The target is a glutaredoxin domain-containing protein from saccharomyceta.

Target sequence: MSAAKTKAQTLINENGVVVFSKSYCPYCTATKSTLKDAGAKFTVLELNEIVDDGPAIQNALVEISNQRTVPNVFIQGKHIGGNSDLQAKKAQLPALLKEAGAL

Starting nanobody, numbered sequentially along the chain: QVQLQESGGGLVQAGSSLRLACAATGSTSGIDAMGWYRQAPGKQRGMVAIILRDGSTFYADSVKGRFTISRDNAKNTVYLQMNSLKPEDTATYYCHADEVDPGTESFSLDDYWGQGTQVTVSS

Predicted complex (target, then binder):
Amino acid sequence: MSAAKTKAQTLINENGVVVFSKSYCPYCTATKSTLKDAGAKFTVLELNEIVDDGPAIQNALVEISNQRTVPNVFIQGKHIGGNSDLQAKKAQLPALLKEAGAL
Amino acid sequence: QVQLQESGGGLVQAGSSLRLACAATGSTSGIDAMGWYRQAPGKQRGMVAIILRDGSTFYADSVKGRFTISRDNAKNTVYLQMNSLKPEDTATYYCHADEVDPGTESFSLDDYWGQGTQVTVSS
């Protein structure tokens, strides 16, 4: 397992909510706003701001989740998906966050 | 697929200005984010400025108020106006482009990079 894949998996496993993001992405901003409005405690990794590790972590996320895009959201170690996937689960979000210990 | 060609670098004295340009050619219809990163010797490459197709801009704190990014969407060209240059701005400047995936409301992992243009600021 590559160092980047280990880092990504550790973040996913050890945090109730993780958002992999690019700081200029409006869909990433919408995801973060939705989580903030729900009262979530969440961890964000801005892939474009960690340039040397960013590309390797992005490739690892494809291996872990089969998703080649940002935002990439995990709750309680489970892959939720991108912004549209999170918005579709908005009604379930309070329960998901409670189960993840992320309120 | 997408080729990025930088121009406008050079050697200047502190306090001077430079304007960088980067033209995108090839299959550019998906390109939304364009901008600049820089890397000084012995340092990591870092974001300088990004501009989206809709005109939204993002700047590193170290360049706010001194650098201005703009774009010409018809020419697929991004410009970086660099004013009040300091020796610490010395770096290789790389053009960057990122594609949007409108079907999933997301940005791709497949970034494009130019070959870089050198900016050297002497005291």

All structures and binding effects here are computed rather than measured, and may be mistaken.

## Design 1: position 107

Leucine in place of Phe107, in the binder's CDR3, is predicted to destabilize the complex. In the starting design, the phenylalanine lies against target Tyr24, Cys25, Pro26 and Tyr27 and forms a backbone hydrogen bond with target Val70. The leucine design has no reliable pose, which suggests that a smaller, aliphatic side chain cannot replace the flat ring.

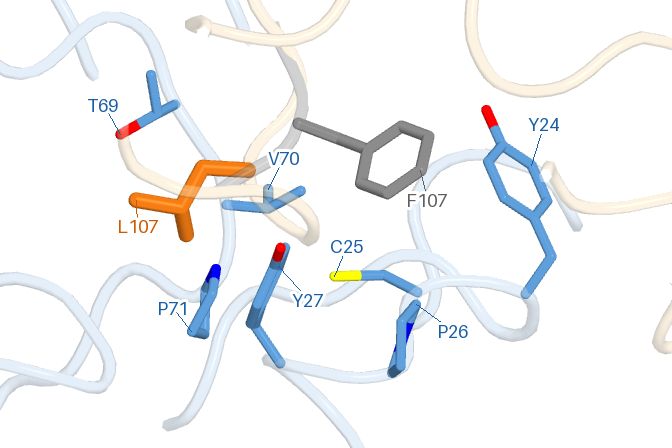
Leucine in place of Phe107, overlaid on the earlier pose near target Tyr24 to Tyr27, with the old side chain gray, the new one orange and target residues blue. Here and below, any dashes link polar atoms that lie close in one sampled model; the description keeps to bonds found in a majority of the models.

## Design 2: positions 98 and 101

Arginine in place of Asp98 and asparagine in place of Asp101, both in CDR3, are predicted to destabilize the complex greatly. Asp98 forms a salt bridge with target Lys22, and both touches and hydrogen-bonds to target Tyr24. Binder Asp101 has no lasting contact. No dependable pose emerges. A long cation beside Lys22 is the likelier cause, though the substitutions are not tested separately.

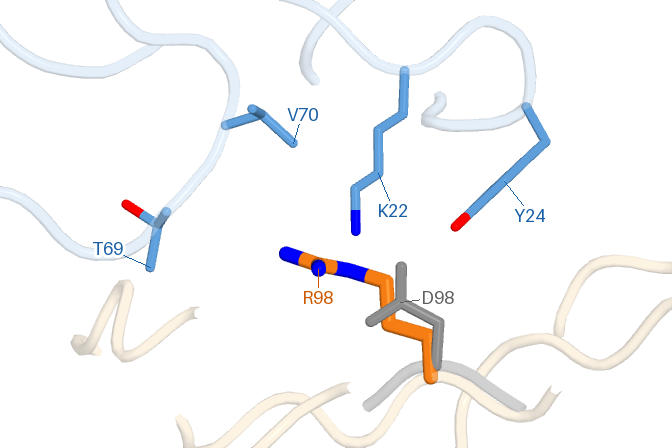
Arginine in place of Asp98, overlaid on the earlier pose near target Lys22 and Tyr24.

## Design 3: positions 98 and 105

With asparagine in place of Asp98 and histidine in place of Glu105, the binder's CDR3 is predicted to stabilize the complex. Asn98 gives up the salt bridge but keeps both interactions with target Tyr24. His105 rests on target Tyr27, as the glutamate does, and adds a hydrogen bond to target Ser84. Binder Leu109 also gains a backbone hydrogen bond to target Lys22. This design alone cannot apportion the credit. It becomes the current lead, and both substitutions carry forward.

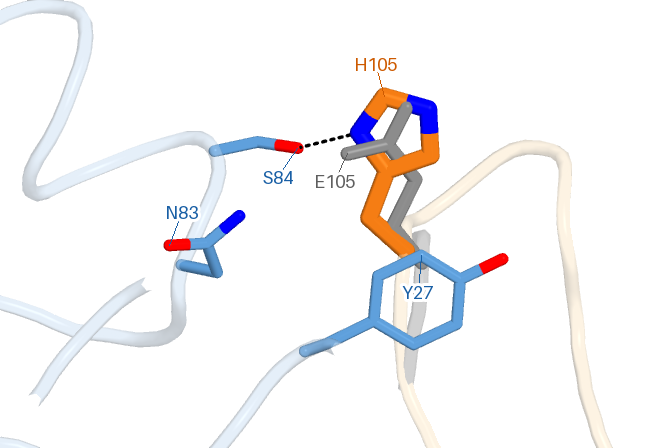
Histidine in place of Glu105, with target Tyr27, Asn83 and Ser84.

## Design 4: positions 105 and 106

Arginine in place of His105 and tyrosine in place of Ser106 are predicted to destabilize the complex severely. In the current lead, these CDR3 residues meet target Tyr27 and Ser84, and target Thr69, respectively. The new design cannot be placed with confidence. Both side chains grow, so either could crowd the loop.

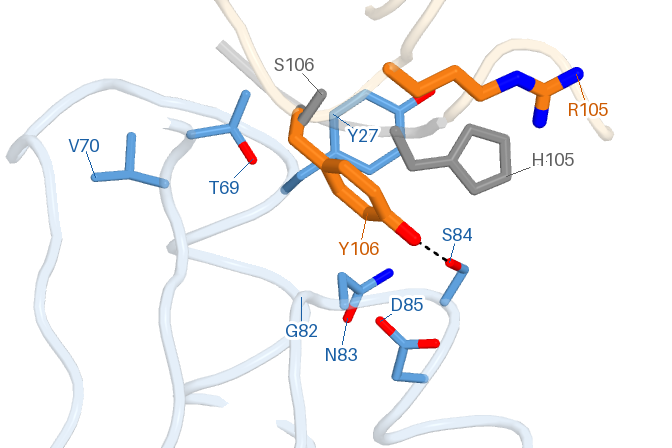
Arginine in place of His105 and tyrosine in place of Ser106, near target Tyr27, Thr69 and Ser84.

## Design 5: position 107

Tyrosine in place of the binder's Phe107 is predicted to destabilize the complex. The ring loses its seat on target Tyr24 to Tyr27, the backbone bond to Val70 goes, and the residue only grazes target Thr69, Val70 and Pro71. Binder Gln44 also leaves target Asp52. Aromaticity alone seems insufficient: the site may have no room or partner for a hydroxyl.

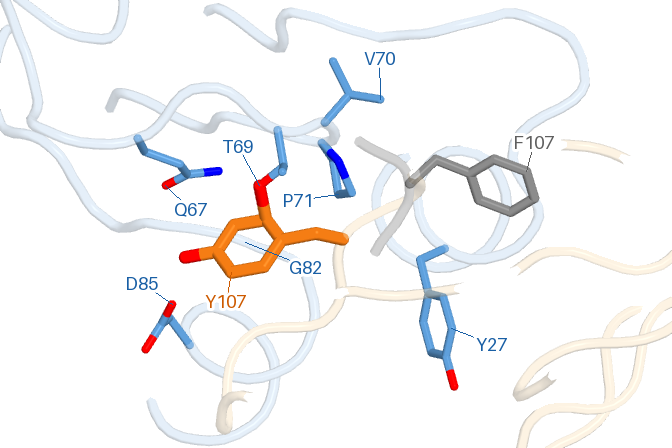
Tyrosine in place of Phe107, with target Tyr27, Thr69, Val70 and Pro71.

## Design 6: position 108

Threonine in place of Ser108, in CDR3, is predicted to destabilize the complex sharply. The residue keeps its backbone hydrogen bond to target Lys22, but its neighbors suffer: Phe107 loses target Tyr27, and Leu109 loses its own bond to Lys22. New contacts, from binder Arg45 to target Val51 and binder Asn98 to Lys22, do not compensate. The added methyl branch may distort this stretch of loop.

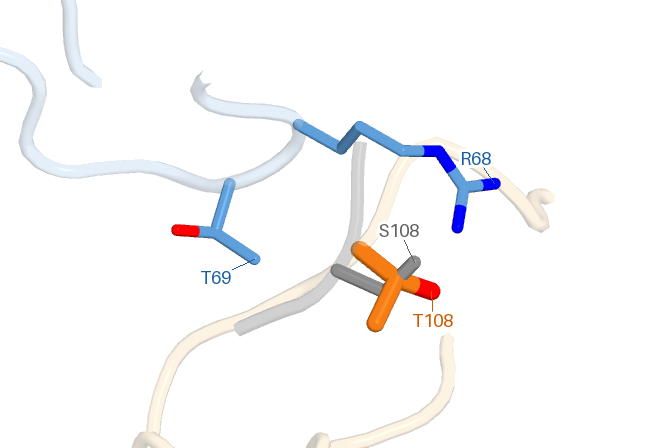
Threonine in place of Ser108, with target Arg68 and Thr69.

## Design 7: positions 52 and 58

In CDR2, serine in place of Leu52 together with leucine in place of Phe58 is predicted to destabilize the complex greatly. Both original side chains press against target Tyr24, and without them no reliable pose is found. Shrinking both probably strips too much nonpolar cover from that ring, although their separate shares are unknown.

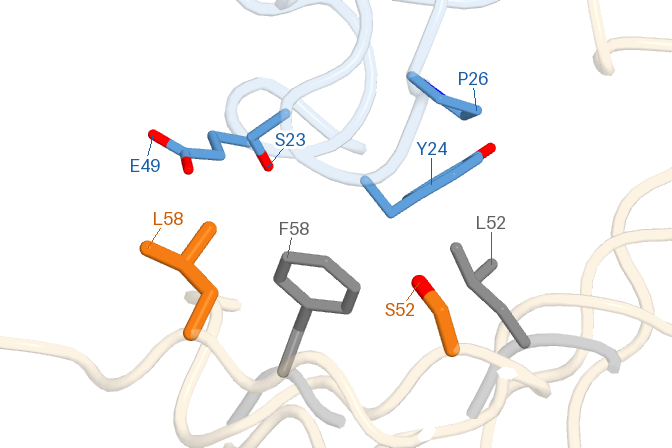
Serine in place of Leu52 and leucine in place of Phe58, near target Tyr24 and Pro26.

## Design 8: position 108

A binder with phenylalanine in place of Ser108 is predicted to destabilize the complex severely. The new ring touches target Thr69, but the backbone bond to target Lys22 disappears. Binder Asn98 loses both interactions with target Tyr24, and binder Gln44 loses target Asp52. Together with the threonine result, this suggests that position 108 needs to stay small.

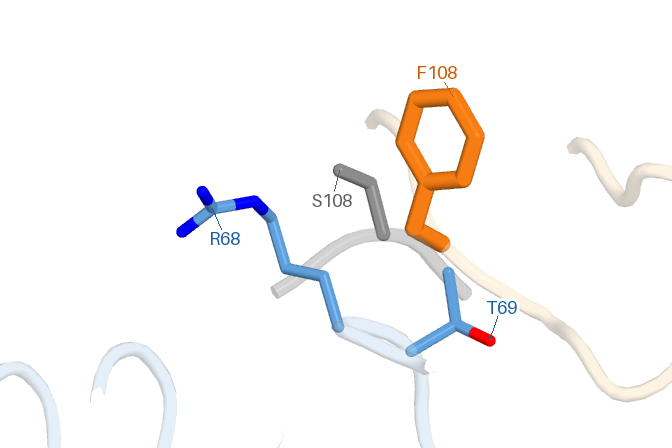
Phenylalanine in place of Ser108, with target Arg68 and Thr69.

## Design 9: position 105

Isoleucine in place of the binder's His105 is predicted to destabilize the complex greatly. Histidine both leans on target Tyr27 and hydrogen-bonds to target Ser84, whereas the isoleucine design yields no trustworthy pose. A branched hydrocarbon cannot make that side-chain bond and may suit this partly polar site poorly.

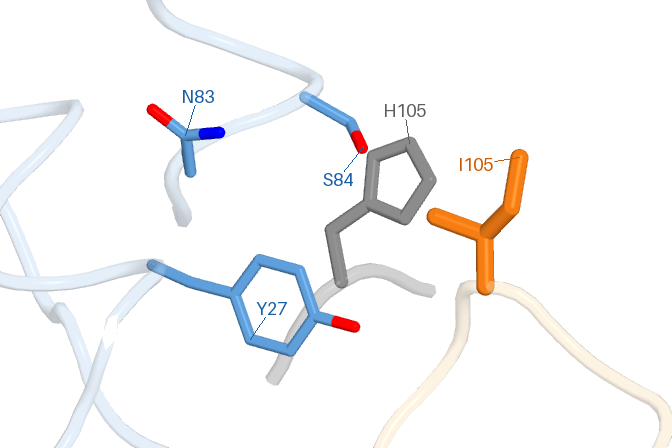
Isoleucine in place of His105, overlaid on the earlier pose near target Tyr27, Asn83 and Ser84.

## Design 10: position 111

Serine in place of Asp111, late in CDR3, is predicted to destabilize the complex. The aspartate forms a salt bridge with target Lys22, while serine holds no steady contact and the binder adopts another pose. With binder position 98 already neutral, Asp111 supplies the lysine's remaining salt bridge, which may help fix the orientation.

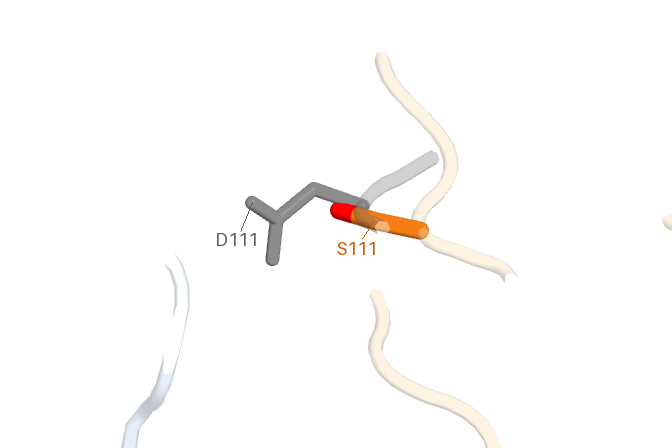
Serine in place of Asp111, with the old binder overlaid on the new pose and no target residue close enough to draw.

## Design 11: position 109

Glycine in place of Leu109, in CDR3, is predicted to destabilize the complex drastically. Leucine fits against target Gln58, Arg68 and Thr69, with backbone hydrogen bonds to target Lys22 and Arg68. The glycine design has no dependable pose. Glycine could in principle make the same backbone bonds, so lost side-chain packing and added flexibility are the likely causes.

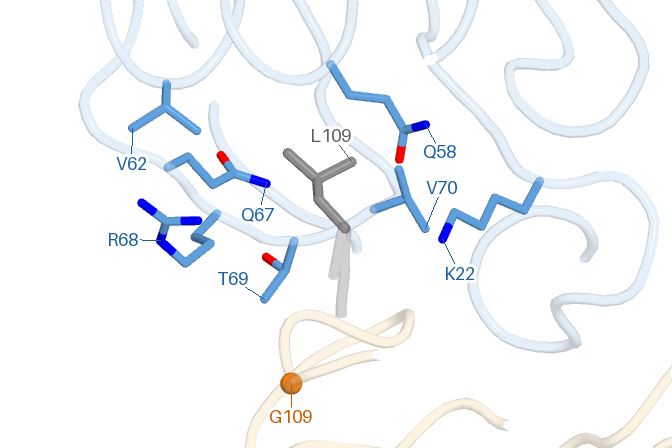
Glycine in place of Leu109, overlaid on the earlier pose near target Lys22, Gln58, Arg68 and Thr69.

## Design 12: positions 58 and 98

Tryptophan in place of Phe58 in CDR2, combined with glutamate in place of Asn98 in CDR3, is predicted to destabilize the complex. Both still touch target Tyr24, and Glu98 keeps the hydrogen bond to it while adding a salt bridge to target Lys22. However, binder His96 loses Tyr24, and binder Ser108 and Leu109 lose their backbone bonds to Lys22, with Ser108 forming a different hydrogen bond to it. The glutamate may draw the lysine away from the backbone, but the tryptophan could also be responsible.

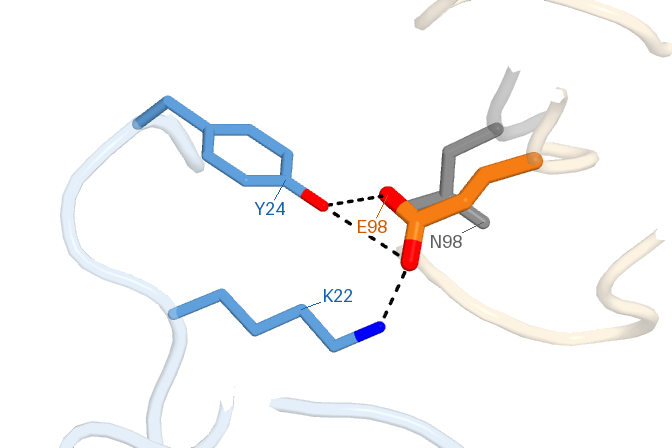
Glutamate in place of Asn98, with target Lys22 and Tyr24.

## Design 13: positions 50 and 52

Asparagine in place of Ile50 and phenylalanine in place of Leu52 are predicted to destabilize the complex greatly. Both CDR2 positions border target Tyr24 in the current lead, and the altered binder finds no convincing pose. A bulkier ring or a buried amide could disturb the fit, and this pair does not distinguish them.

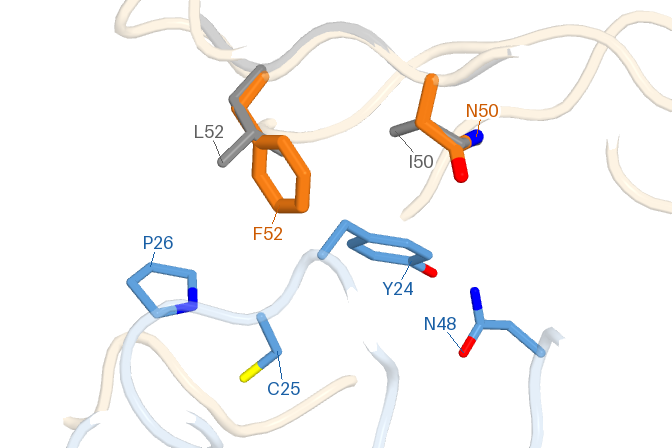
Asparagine in place of Ile50 and phenylalanine in place of Leu52, overlaid on the earlier pose near target Tyr24, Pro26 and Asn48.

## Design 14: position 50

On its own, lysine in place of the binder's Ile50 is predicted to destabilize the complex severely. Isoleucine sits against target Tyr24, and lysine leaves the pose unresolved. A long, charged side chain is probably hard to bury beside that ring.

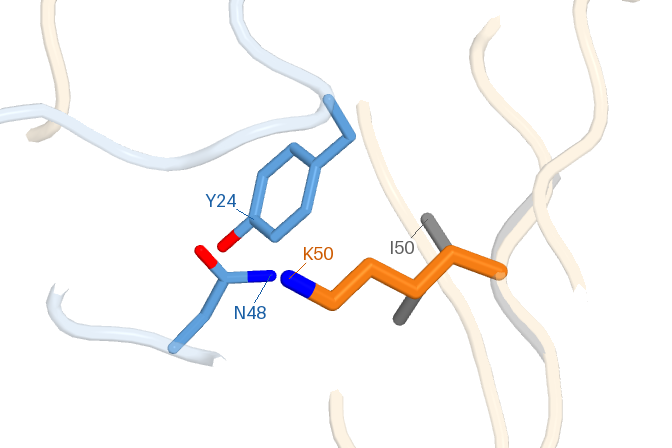
Lysine in place of Ile50, overlaid on the earlier pose near target Tyr24 and Asn48.

## Design 15: position 107

Lysine in place of the binder's Phe107 is predicted to destabilize the complex greatly. The packing on target Tyr24 to Tyr27 and the backbone bond to Val70 vanish, the lysine finds no stable partner, and the pose changes. This largely nonpolar patch appears to suit a charge even less than it suits leucine or tyrosine.

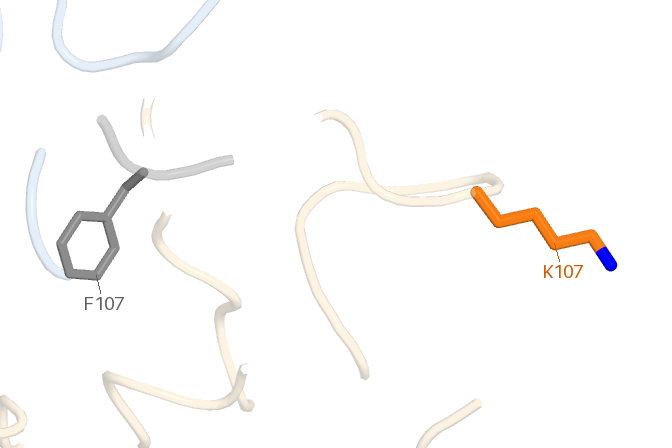
Lysine in place of Phe107, with the old binder overlaid on the new pose and no target residue close enough to draw.

## Design 16: position 105

Glutamate in place of the binder's His105 is predicted to stabilize the complex. It keeps the contact with target Tyr27 and hydrogen-bonds to target Asn83 instead of Ser84, perhaps a better match for a carboxylate. This design becomes the current lead. Because it restores the starting residue, it differs from the starting binder only by Asn98, so the gain in design 3 can now be credited to that asparagine.

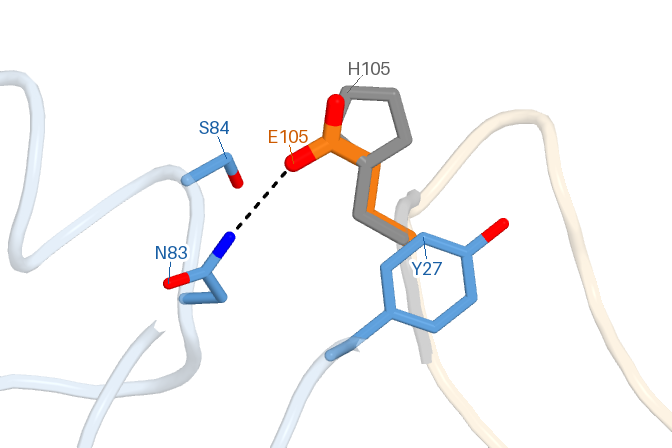
Glutamate in place of His105, with target Tyr27, Asn83 and Ser84.

## Design 17: position 50

Serine in place of Ile50, in CDR2, is predicted to stabilize the complex. The serine still touches target Tyr24, and Tyr37 in the binder's framework gains a contact with target Asn48. A smaller side chain may let the surfaces settle closer, consistent with the poor showing of lysine here. The substitution is kept, making this the current lead.

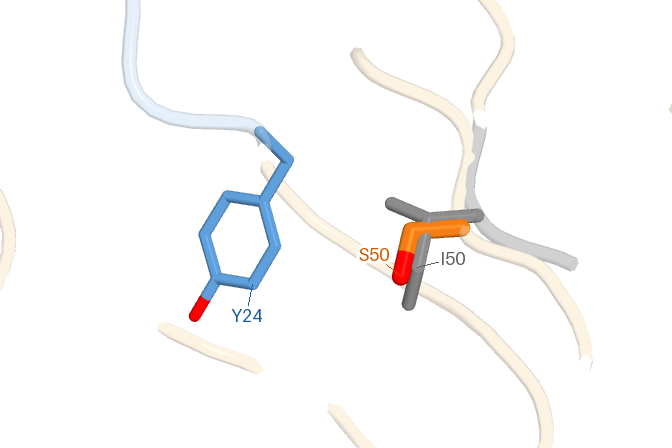
Serine in place of Ile50, with target Tyr24.

## Design 18: position 102

Arginine in place of Pro102, in CDR3, is predicted to destabilize the complex. The proline only brushes target Tyr27, and the arginine makes no lasting contact. Binder Val100 now meets Tyr27, and binder Thr104 forms backbone hydrogen bonds with target Ser84. Meanwhile, binder Tyr37, Gln44 and Leu52 lose target Asn48, Asp52 and Tyr24, respectively. Proline probably matters more for loop shape than for direct contact.

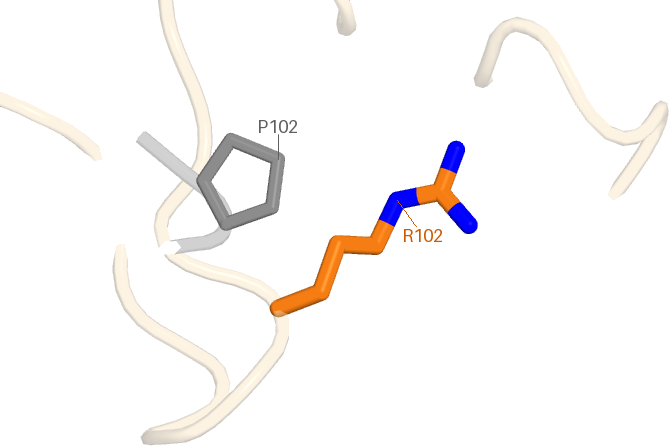
Arginine in place of Pro102, with the old binder overlaid on the new pose and no target residue close enough to draw.

## The resulting binder

Design 17 is the best overall. Its serine in place of Ile50 and asparagine in place of Asp98 are predicted to stabilize the complex greatly relative to the start, and its interface is modelled with confidence.

Final sequence: QVQLQESGGGLVQAGSSLRLACAATGSTSGIDAMGWYRQAPGKQRGMVASILRDGSTFYADSVKGRFTISRDNAKNTVYLQMNSLKPEDTATYYCHANEVDPGTESFSLDDYWGQGTQVTVSS

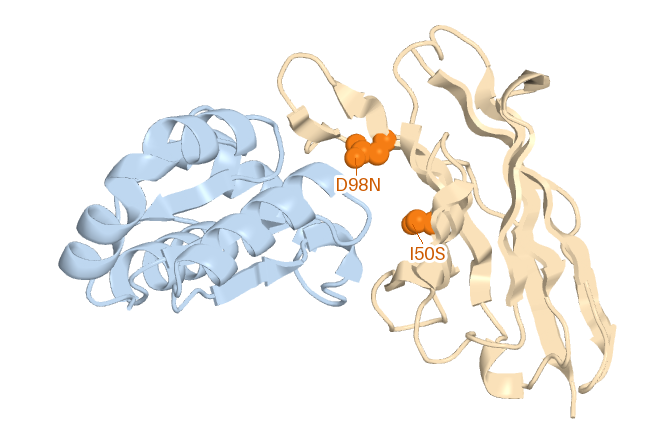
The whole final complex, with the target pale blue, the binder pale orange and the side chains that differ from the start as orange spheres.

## What the predictions favor

The predictions favor a binder that encloses target Tyr24. Binder Ala33, Ser50, Leu52, Phe58, His96, Asn98 and Phe107 all contribute. Position 50 does best with a small side chain, and position 98 with a neutral amide that hydrogen-bonds to the tyrosine. Leu52 and Phe58 are worth retaining, though they are only ever changed in pairs of substitutions.

In CDR3, the preferred arrangement has phenylalanine at 107 against target Tyr24 to Tyr27, a small serine at 108, and leucine at 109 against target Gln58, Arg68 and Thr69. This stretch makes backbone hydrogen bonds to target Lys22, Arg68 and Val70. Around it, the predictions favor proline at 102, glutamate at 105 beside target Tyr27 and Asn83, and aspartate at 111 for target Lys22. Binder Asp110 pairs with target Arg68 but is untested.

The changes to avoid are added bulk at 108, glycine at 109, isoleucine at 105, and leucine, tyrosine or lysine at 107. Every design that introduces lysine or arginine is also predicted to destabilize the complex. New contacts are a poor guide when they come at the expense of the packing around target Tyr24 or the backbone bonds to target Lys22.